A tyrosine in a loop, just past a run of aspartates, is the most distinctive residue of this site on a putative glycosyltransferase from Gammaproteobacteria. Beside it lie helices bearing more aromatic side chains. The binder is a helical miniprotein of 87 residues.

Target sequence, possibly one domain of the protein: MPTPTIIKTLATQREKPSVSVVTPTWNRSAFLPYLLYMYRYQDYPADRRELIILDDSPQSHQHIIDRLTNGTPEAFNIRYIHHPEKLPLGKKRNMLNELARGEYILCMDDDDYYPADKISYTIAMMQKKPGAHLRFRPDPHLVQPHQSHLSKPQLRPA

Starting binder: MSEDEAILMAQIFEALLRFQRLRRSGALNPEEEEELRERLLRFLRENFGDHAEEFEEELREFFESDGEVEDRFLRRMLRFFRRRFGQ

Predicted starting complex, target first:
Amino acid sequence: MPTPTIIKTLATQREKPSVSVVTPTWNRSAFLPYLLYMYRYQDYPADRRELIILDDSPQSHQHIIDRLTNGTPEAFNIRYIHHPEKLPLGKKRNMLNELARGEYILCMDDDDYYPADKISYTIAMMQKKPGAHLRFRPDPHLVQPHQSHLSKPQLRPA
Amino acid sequence: MSEDEAILMAQIFEALLRFQRLRRSGALNPEEEEELRERLLRFLRENFGDHAEEFEEELREFFESDGEVEDRFLRRMLRFFRRRFGQ
């Protein structure tokens, strides 16, 4: 049982941990504007989140990302990566995990609805797990839960 | 879906959600609300041509919604995307 002093110290030092939102996509260019909007609409602080899109379509859709970000996706913390060969989903997830810089990794599907508090709610739930001794800087290994189901935090230096 | 249509859809999403937030906050009187609705409908007709009727149907449902519009509207627009552009 943590002492009251230890609990207060952890609570008062608690920050909005950094979050990598990861999205594998294939031949779904029509949904990219929707995905970008869902991500940009999140109530989580913009400087504490990034979006990483791994697109293994035959053709790149970088031009759509560029148009929606005025040619500067990094200003919105959006990273688009085109892979010219179609990959198994497990490999796409591993590549996204390698690319992620956030303390937490959260998957957003390219064709689903997400409310404005999706990131903030999910992180809050992860931080309230009973008996969990979560530290936002304990482990450099990258383990990817996907969609809204996060089992363990991941911490990785950028 | 063409690149231009995708970009216009994103712009419509942003405008509709901004309009919804202003309406829910009470920042608009009824005359201002009607003017903004008419400007948005004109924007759709001018930018989507033959496709504007499909967007007008979804937009009419948006304007008829109550204070729960933001989530419901986004779900409806996702269904519209799936019908129009997806499989």
């Amino acid at each position: 049982m943590p002492t009251p002093t230890i609990i207060k110290t952890l609570a008062t030092q608690r920050e909005k941990p950094s979050v990598s939102v990861v999205t594998p996509t294939w031949n779904r260019s029509a949904f990219l504007p929707y995905l970008l909007y869902m991500y940009r609409y999140q109530d989580y602080p913009a400087d504490r989140r990034e979006l990483i899109i791994l697109d293994d379509s035959p053709q790149s859709h970088q031009h759509i990302i560029d148009r929606l970000t005025n040619g500067t996706p990094e200003a919105f913390n959006i990273r688009y990566i085109h892979h010219p060969e179609k990959l198994p989903l497990g490999k796409k997830r591993n590549m996204l995990n390698e690319l992620a810089r956030g303390e937490y990794i959260l998957c957003m599907d390219d064709d689903d609805y997400y409310p404005a508090d999706k990131i903030s709610y999910t992180i809050a739930m992860m931080q309230k797990k009973p008996g969990a001794h979560l530290r936002f800087r304990p482990d450099p290994h990258l383990v990817q839960p996907h969609q809204s189901h996060l089992s363990k935090p991941q911490l990785r230096p950028a | 879906m063409s690149e231009d249509e995708a970009i216009l859809m994103a712009q419509i999403f942003e405008a509709l959600l901004r309009f919804q937030r202003l309406r829910r906050s009470g920042a608009l009187n009824p005359e201002e609300e009607e003017e903004l609705r008419e400007r948005l409908l004109r924007f759709l007709r001018e930018n989507f041509g033959d496709h504007a009727e499909e967007f007008e149907e979804e937009l009419r449902e948006f304007f008829e919604s109550d204070g729960e519009v933001e989530d419901r509207f986004l779900r409806r627009m996702l269904r519209f995307f799936r019908r129009r552009f997806g499989q």

All structures and binding changes described here are computational predictions, and none has been measured.

At the start, the binder's first helix lies against target Pro33, Tyr34, Tyr37, His63 and Leu68. Its fourth helix runs from target Tyr41 to Ala30 and Phe31, passing the loop that carries Asp111, Asp112 and that tyrosine, Tyr113. Each candidate makes one or more replacements in the running best, initially the starting binder, and is compared with it.

## Candidate 1: R75V

Arg75, on the binder's fourth helix, packs against target Tyr113. With valine there, predicted affinity falls, and the model finds no reliable placement for the binder. A plausible reason is that arginine offers the tyrosine ring a long, flat-ended, positively charged partner, which valine cannot imitate.

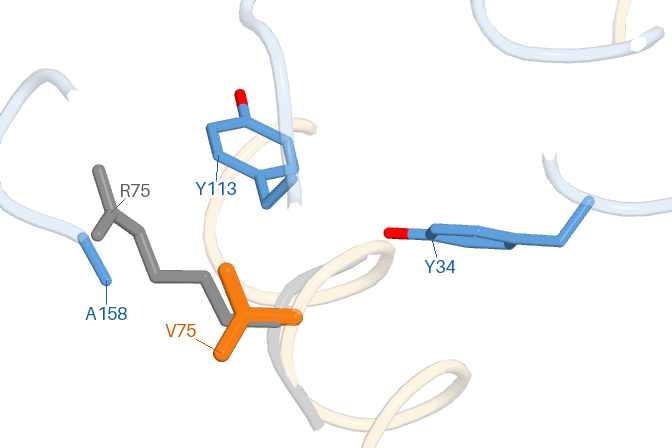
R75V is shown with target Tyr34, Tyr113 and Ala158, with the old side chain in gray, the new one in orange and target residues in blue. These views use one predicted model apiece and draw its polar contacts as dashes; a bond that most other predictions lack is treated as absent in the text.

## Candidate 2: E70D

Binder Glu70, also on the fourth helix, packs on target Tyr41 and hydrogen bonds to it. The aspartate version scores below the running best, and its docking is uncertain. Aspartate keeps the charge but is one carbon shorter, so it may not reach the tyrosine in this arrangement.

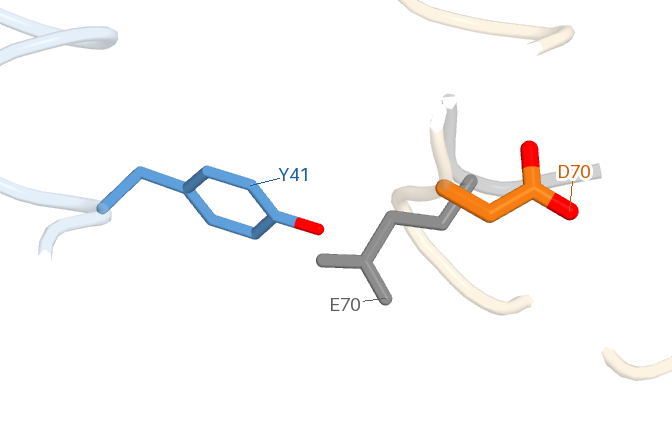
E70D is shown beside target Tyr41.

## Candidate 3: A10P

Ala10, in the binder's first helix, rests against target Pro33 and Leu68. Proline here is inferior by the score and yields no dependable complex. Lacking a backbone NH, proline tends to kink a helix, and it probably distorts this one where it approaches the target closely.

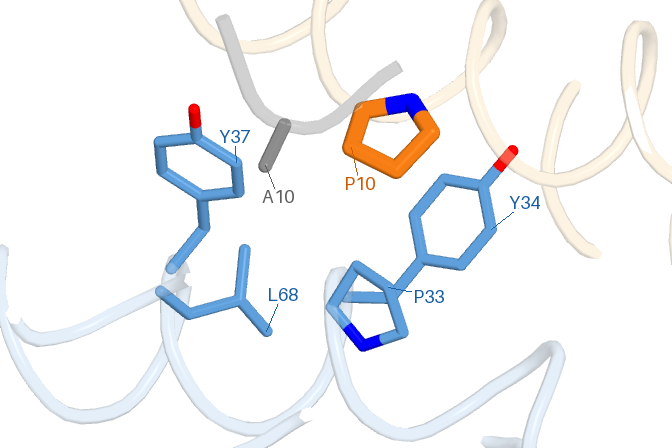
A10P is shown among target Pro33, Tyr34, Tyr37 and Leu68.

## Candidate 4: D4K

Asp4, near the start of the binder's first helix, has no steady contact with the target. Predicted affinity falls when it becomes lysine, and the binder's position is no longer well defined. No lost contact explains this, though target Arg67 is nearby and could repel a positive charge.

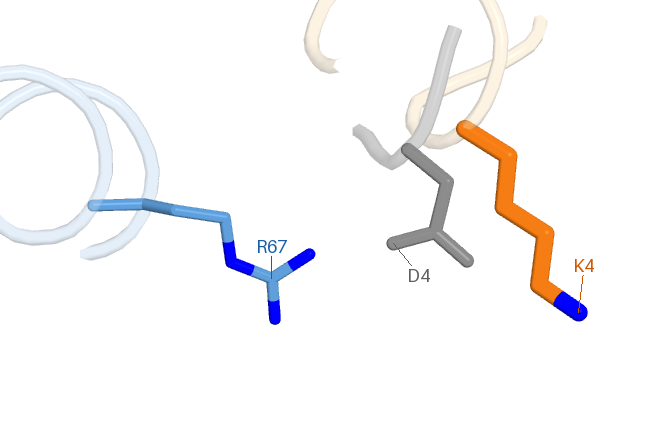
D4K is shown near target Arg67.

## Candidate 5: R75M

Methionine takes the place of binder Arg75, which lies against target Tyr113. This candidate scores below the running best and cannot be placed with confidence. Methionine is long and flexible, so reach alone seems insufficient. Like valine, it lacks the positively charged guanidinium group that can interact favorably with an aromatic ring.

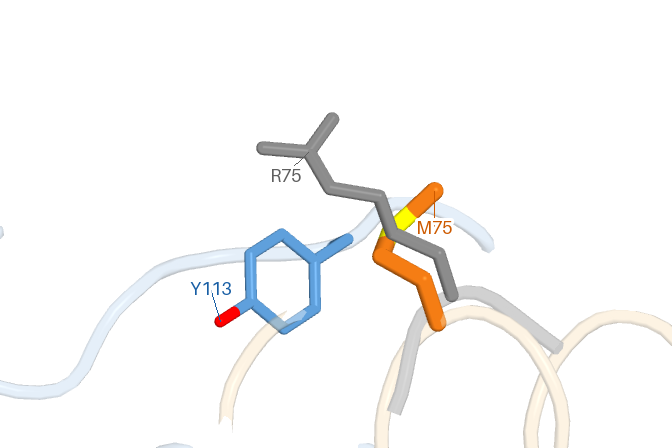
R75M is shown beside target Tyr113.

## Candidate 6: E3D

Glu3, on the binder's first helix, packs on target His63 and forms a hydrogen bond with it. Shortening it to aspartate leaves predicted affinity about level. Asp3 keeps that bond and adds one to target Ser29 but gives up the packing, a trade that may roughly cancel. The replacement is not carried forward.

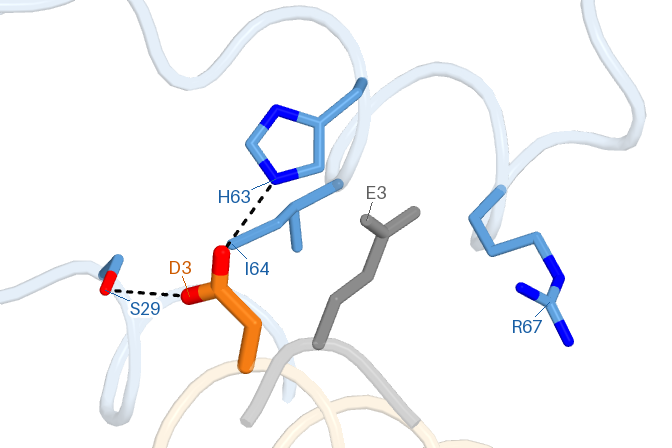
E3D is shown with target Ser29, His63, Ile64 and Arg67.

## Candidate 7: M1F/D71L/F81L

Met1, at the binder's tip, touches target Ala30. On the fourth helix, Asp71 packs on and hydrogen bonds to target Tyr113, while Phe81 packs on target Phe31 and Tyr34. The combination is inferior by the score, with no trustworthy binding geometry. Leucine cannot supply the hydrogen bond at position 71 or the ring at 81. Either loss could matter, as could the added bulk at the tip, and the effects cannot be separated.

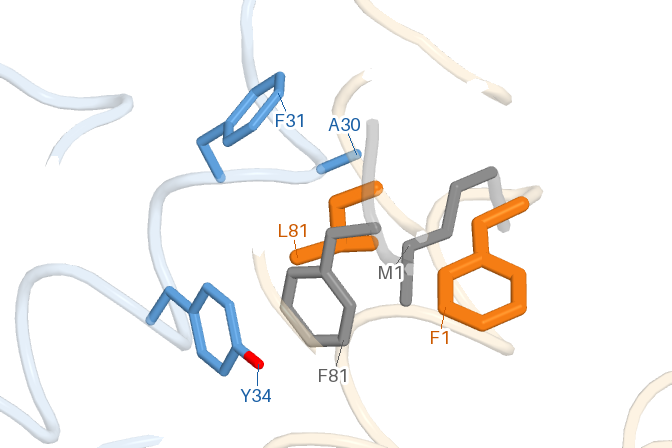
F81L and M1F are shown with target Ala30, Phe31 and Tyr34.

## Candidate 8: E3K/L78A/R82N

Binder Glu3 bonds to target His63, and Leu78 sits among target Phe31, Tyr34, Asp111, Asp112 and Tyr113. One turn along the fourth helix, Arg82 packs on Phe31 and holds Asp111 through a salt bridge and a hydrogen bond to its backbone. With all three replaced, predicted affinity falls and the model cannot settle on a complex. The candidate reverses a charge, strips most of a central side chain and removes the salt bridge, so no single replacement can be blamed.

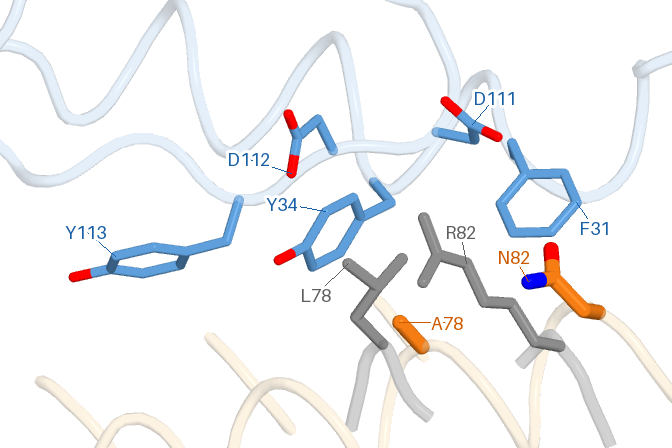
L78A and R82N are shown on the earlier design's pose, with target Phe31, Tyr34, Asp111, Asp112 and Tyr113.

## Candidate 9: E70N/D71L/L78Y

These replacements all lie on the binder's fourth helix, where Glu70 bonds to target Tyr41, Asp71 bonds to target Tyr113, and Leu78 packs between that loop and target Phe31 and Tyr34. The result scores below the running best, and its orientation on the target is unresolved. Removing both carboxylates may cost their hydrogen bonds, but this combination says little about Tyr78 alone. The starting binder remains the running best.

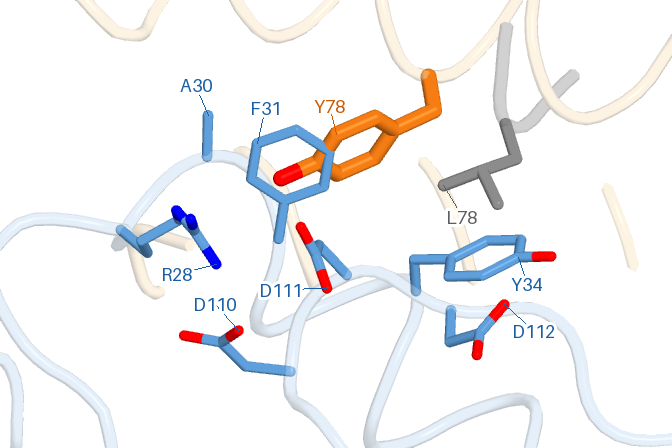
L78Y is shown on the earlier design's pose, with nearby target residues including Phe31, Tyr34, Asp111 and Asp112.

## Candidate 10: L74H

Leu74, on the binder's fourth helix, packs against target Met38 and Tyr113. Histidine in its place is superior by the score, and this candidate becomes the running best.

His74 keeps both neighbors, adds packing on target Tyr37 and Tyr41, and hydrogen bonds to Tyr37. A polar ring probably suits this tyrosine-lined spot because it offers both a flat face and bonding nitrogens.

The whole binder also shifts, which may contribute. Its Glu3 gains a hydrogen bond to target Ser29, and Glu3 and Ile7 now pack on target Ile64. Packing is lost between binder Met1 and Ala30, binder Glu3 and His63, and binder Phe13 and Tyr34.

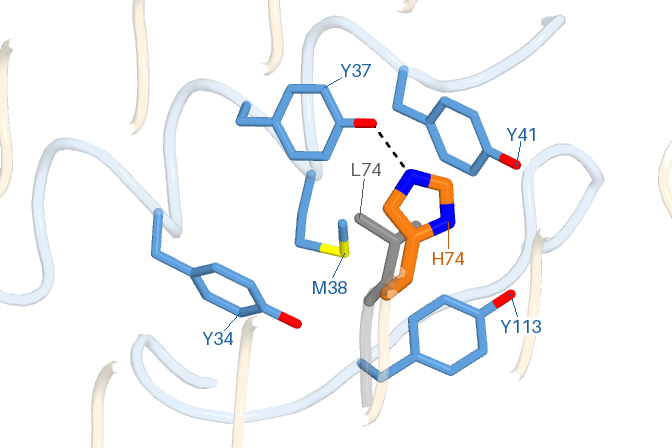
L74H is shown among target Tyr34, Tyr37, Met38, Tyr41 and Tyr113.

## Candidate 11: Q87R

Gln87, the binder's C-terminal residue, makes no lasting contact with the target. Arginine there scores about even with the running best. It only grazes target Asn27, probably too loosely to matter, and is not kept.

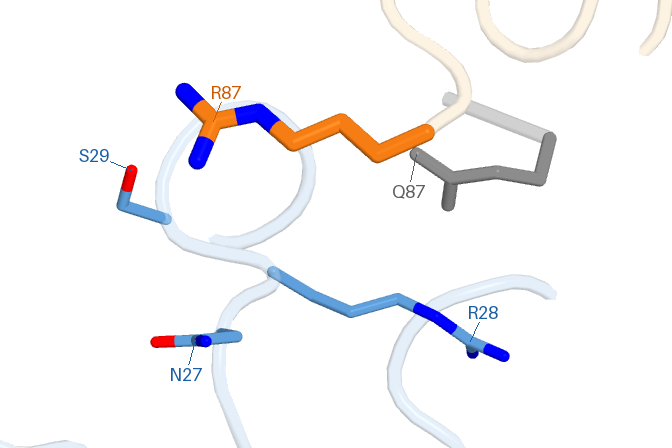
Q87R is shown near target Asn27, Arg28 and Ser29.

## Candidate 12: L78Y

In the running best, binder Leu78 packs on target Tyr34, Asp111, Asp112 and Tyr113. Changing it alone to tyrosine makes no appreciable difference to predicted affinity. Tyr78 has the same neighbors, which suggests room for a ring without any clear benefit from it. Elsewhere, binder Ala6 gains packing on target Pro33 and binder Arg82 forms its salt bridge with Asp111, while binder Asp71 stops packing on Tyr113. The running best keeps leucine.

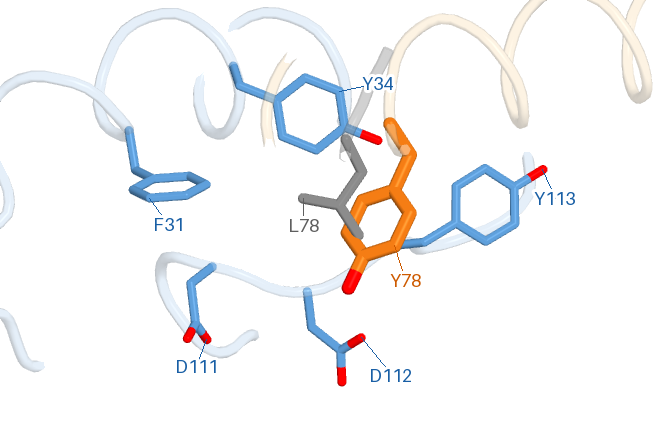
L78Y is shown with target Phe31, Tyr34, Asp111, Asp112 and Tyr113.

## Candidate 13: F13L

Phe13, on the binder's first helix, packs on target Tyr37. Predicted affinity rises with leucine, and F13L joins L74H in the running best. Leu13 packs on the same tyrosine, so the contacts do not explain the gain. The smaller side chain may simply fit more easily in the shifted arrangement.

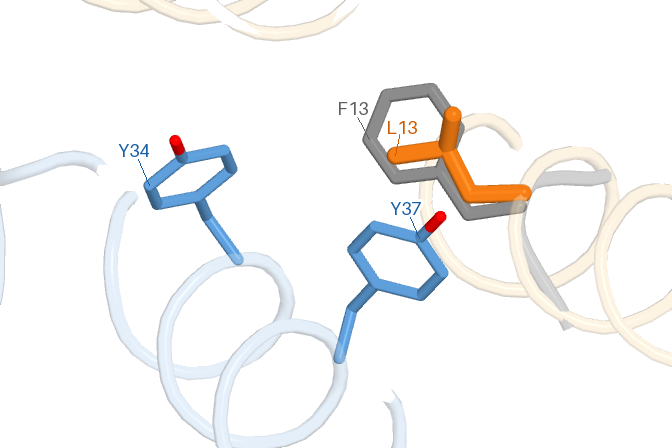
F13L is shown beside target Tyr34 and Tyr37.

## Candidate 14: F81Q

Binder Phe81 lies against the rings of target Phe31 and Tyr34. With glutamine, the candidate scores far below the running best. Gln81 makes only glancing contact with those rings and with target Ala30, so the likely cost is the loss of a broad nonpolar surface against an aromatic patch.

New contacts elsewhere do not compensate: binder Glu3 packs on target Ser29, binder Leu13 packs on Tyr34, and binder His74 makes a backbone hydrogen bond with Tyr34.

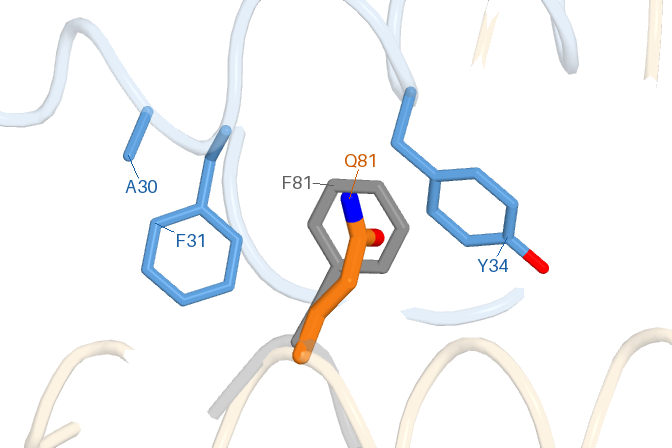
F81Q is shown with target Ala30, Phe31 and Tyr34.

## Candidate 15: R75E

Binder Arg75, still packed on target Tyr113, becomes glutamate. Predicted affinity falls. Glu75 packs on the same ring, while binder Leu13 gains contact with target Tyr34 and binder Leu78 loses contact with target Asp111. Merely touching Tyr113 appears not to be enough. Valine, methionine and glutamate all remove a positive charge, which probably suits both the ring and the acidic loop around it.

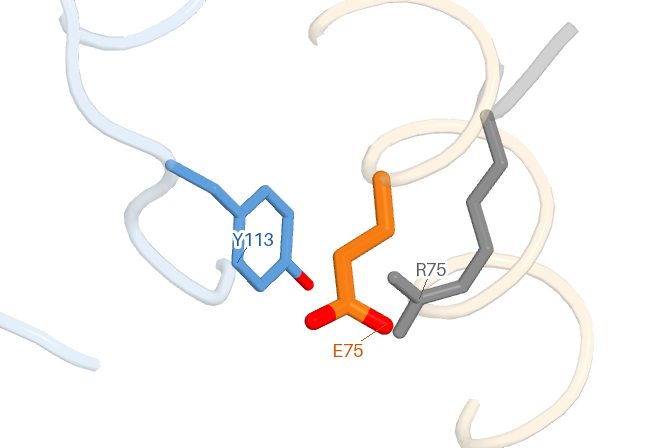
R75E is shown beside target Tyr113.

## Candidate 16: L59I/D71E/L78Y

Leu59, on the binder's third helix, has no steady target contact. Binder Asp71 packs on and hydrogen bonds to target Tyr113, and binder Leu78 packs on target Tyr34, Asp111, Asp112 and Tyr113. Together the replacements are superior by the score, and all three enter the running best.

Ile59 stays out of the interface. The longer Glu71 keeps the bond to Tyr113, packs on target Pro115 and hydrogen bonds to the backbone of target Ala116. Tyr78 adds packing on target Phe31 and trades packing on Asp111 for a hydrogen bond to its backbone.

Elsewhere, binder Ala10 packs on target Leu68, binder Leu17 packs on target Arg40, and binder His74 gains a backbone hydrogen bond with Tyr34. Binder Ala6 leaves target Ala30, binder Glu70 loses its bond to target Tyr41, and His74 no longer packs on Tyr113.

A fuller hold on the loop is a reasonable explanation. L78Y alone was neutral before F13L was adopted, and the other two replacements were never tried singly, so the credit belongs to the set.

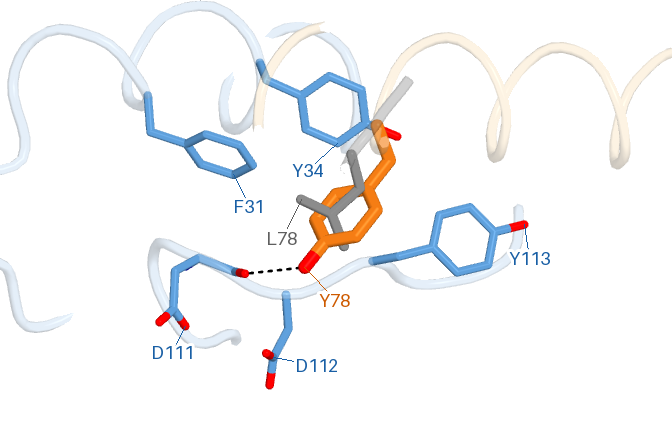
L78Y is shown amid target Phe31, Tyr34, Asp111, Asp112 and Tyr113.

## The resulting design

The best design overall carries F13L/L59I/D71E/L74H/L78Y. It scores far above the starting binder, and its interface is predicted with confidence.

Final binder: MSEDEAILMAQILEALLRFQRLRRSGALNPEEEEELRERLLRFLRENFGDHAEEFEEEIREFFESDGEVEERFHRRMYRFFRRRFGQ

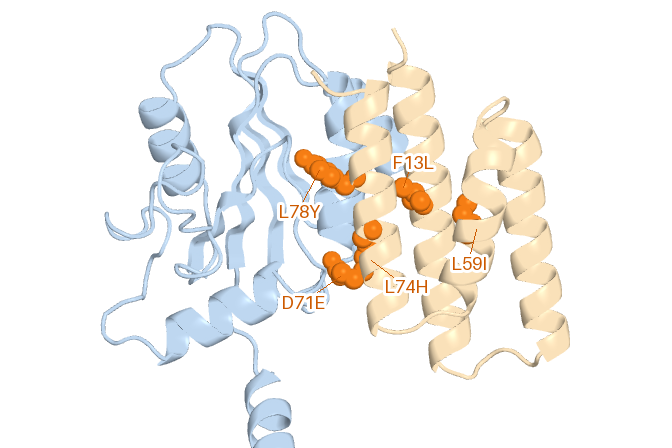
The whole final complex is shown with the target in pale blue, the binder in pale orange and the side chains that differ from the start as orange spheres.

## What the target wants

The predictions favor a fourth helix that covers the target's aromatic patch and bonds to the adjoining loop. They favor phenylalanine at binder position 81 against Phe31 and Tyr34, histidine at 74 against Tyr37 and Tyr41, and arginine at 75 against Tyr113. Position 78 takes leucine or tyrosine, and the best design pairs tyrosine there with glutamate at 71 to reach the loop's backbone. Binder Arg82, which forms a salt bridge with Asp111, and Phe85, which packs on Ala30, complete this face, though neither was tested alone.

On the first helix, the modelled interface favors alanine at 10 against target Pro33 and Leu68, and leucine over phenylalanine at 13 against Tyr37. Binder Ile7 and Leu17 add nonpolar packing on either side. Either acidic residue serves at position 3 near target His63, and binder Asp4 ends up in a salt bridge with target Arg67.

The predictions argue most strongly against glutamine at 81, and also against proline at 10, lysine at 4, and valine, methionine or glutamate at 75. Shortening Glu70 is unfavorable in the starting binder, although the best design does without its hydrogen bond.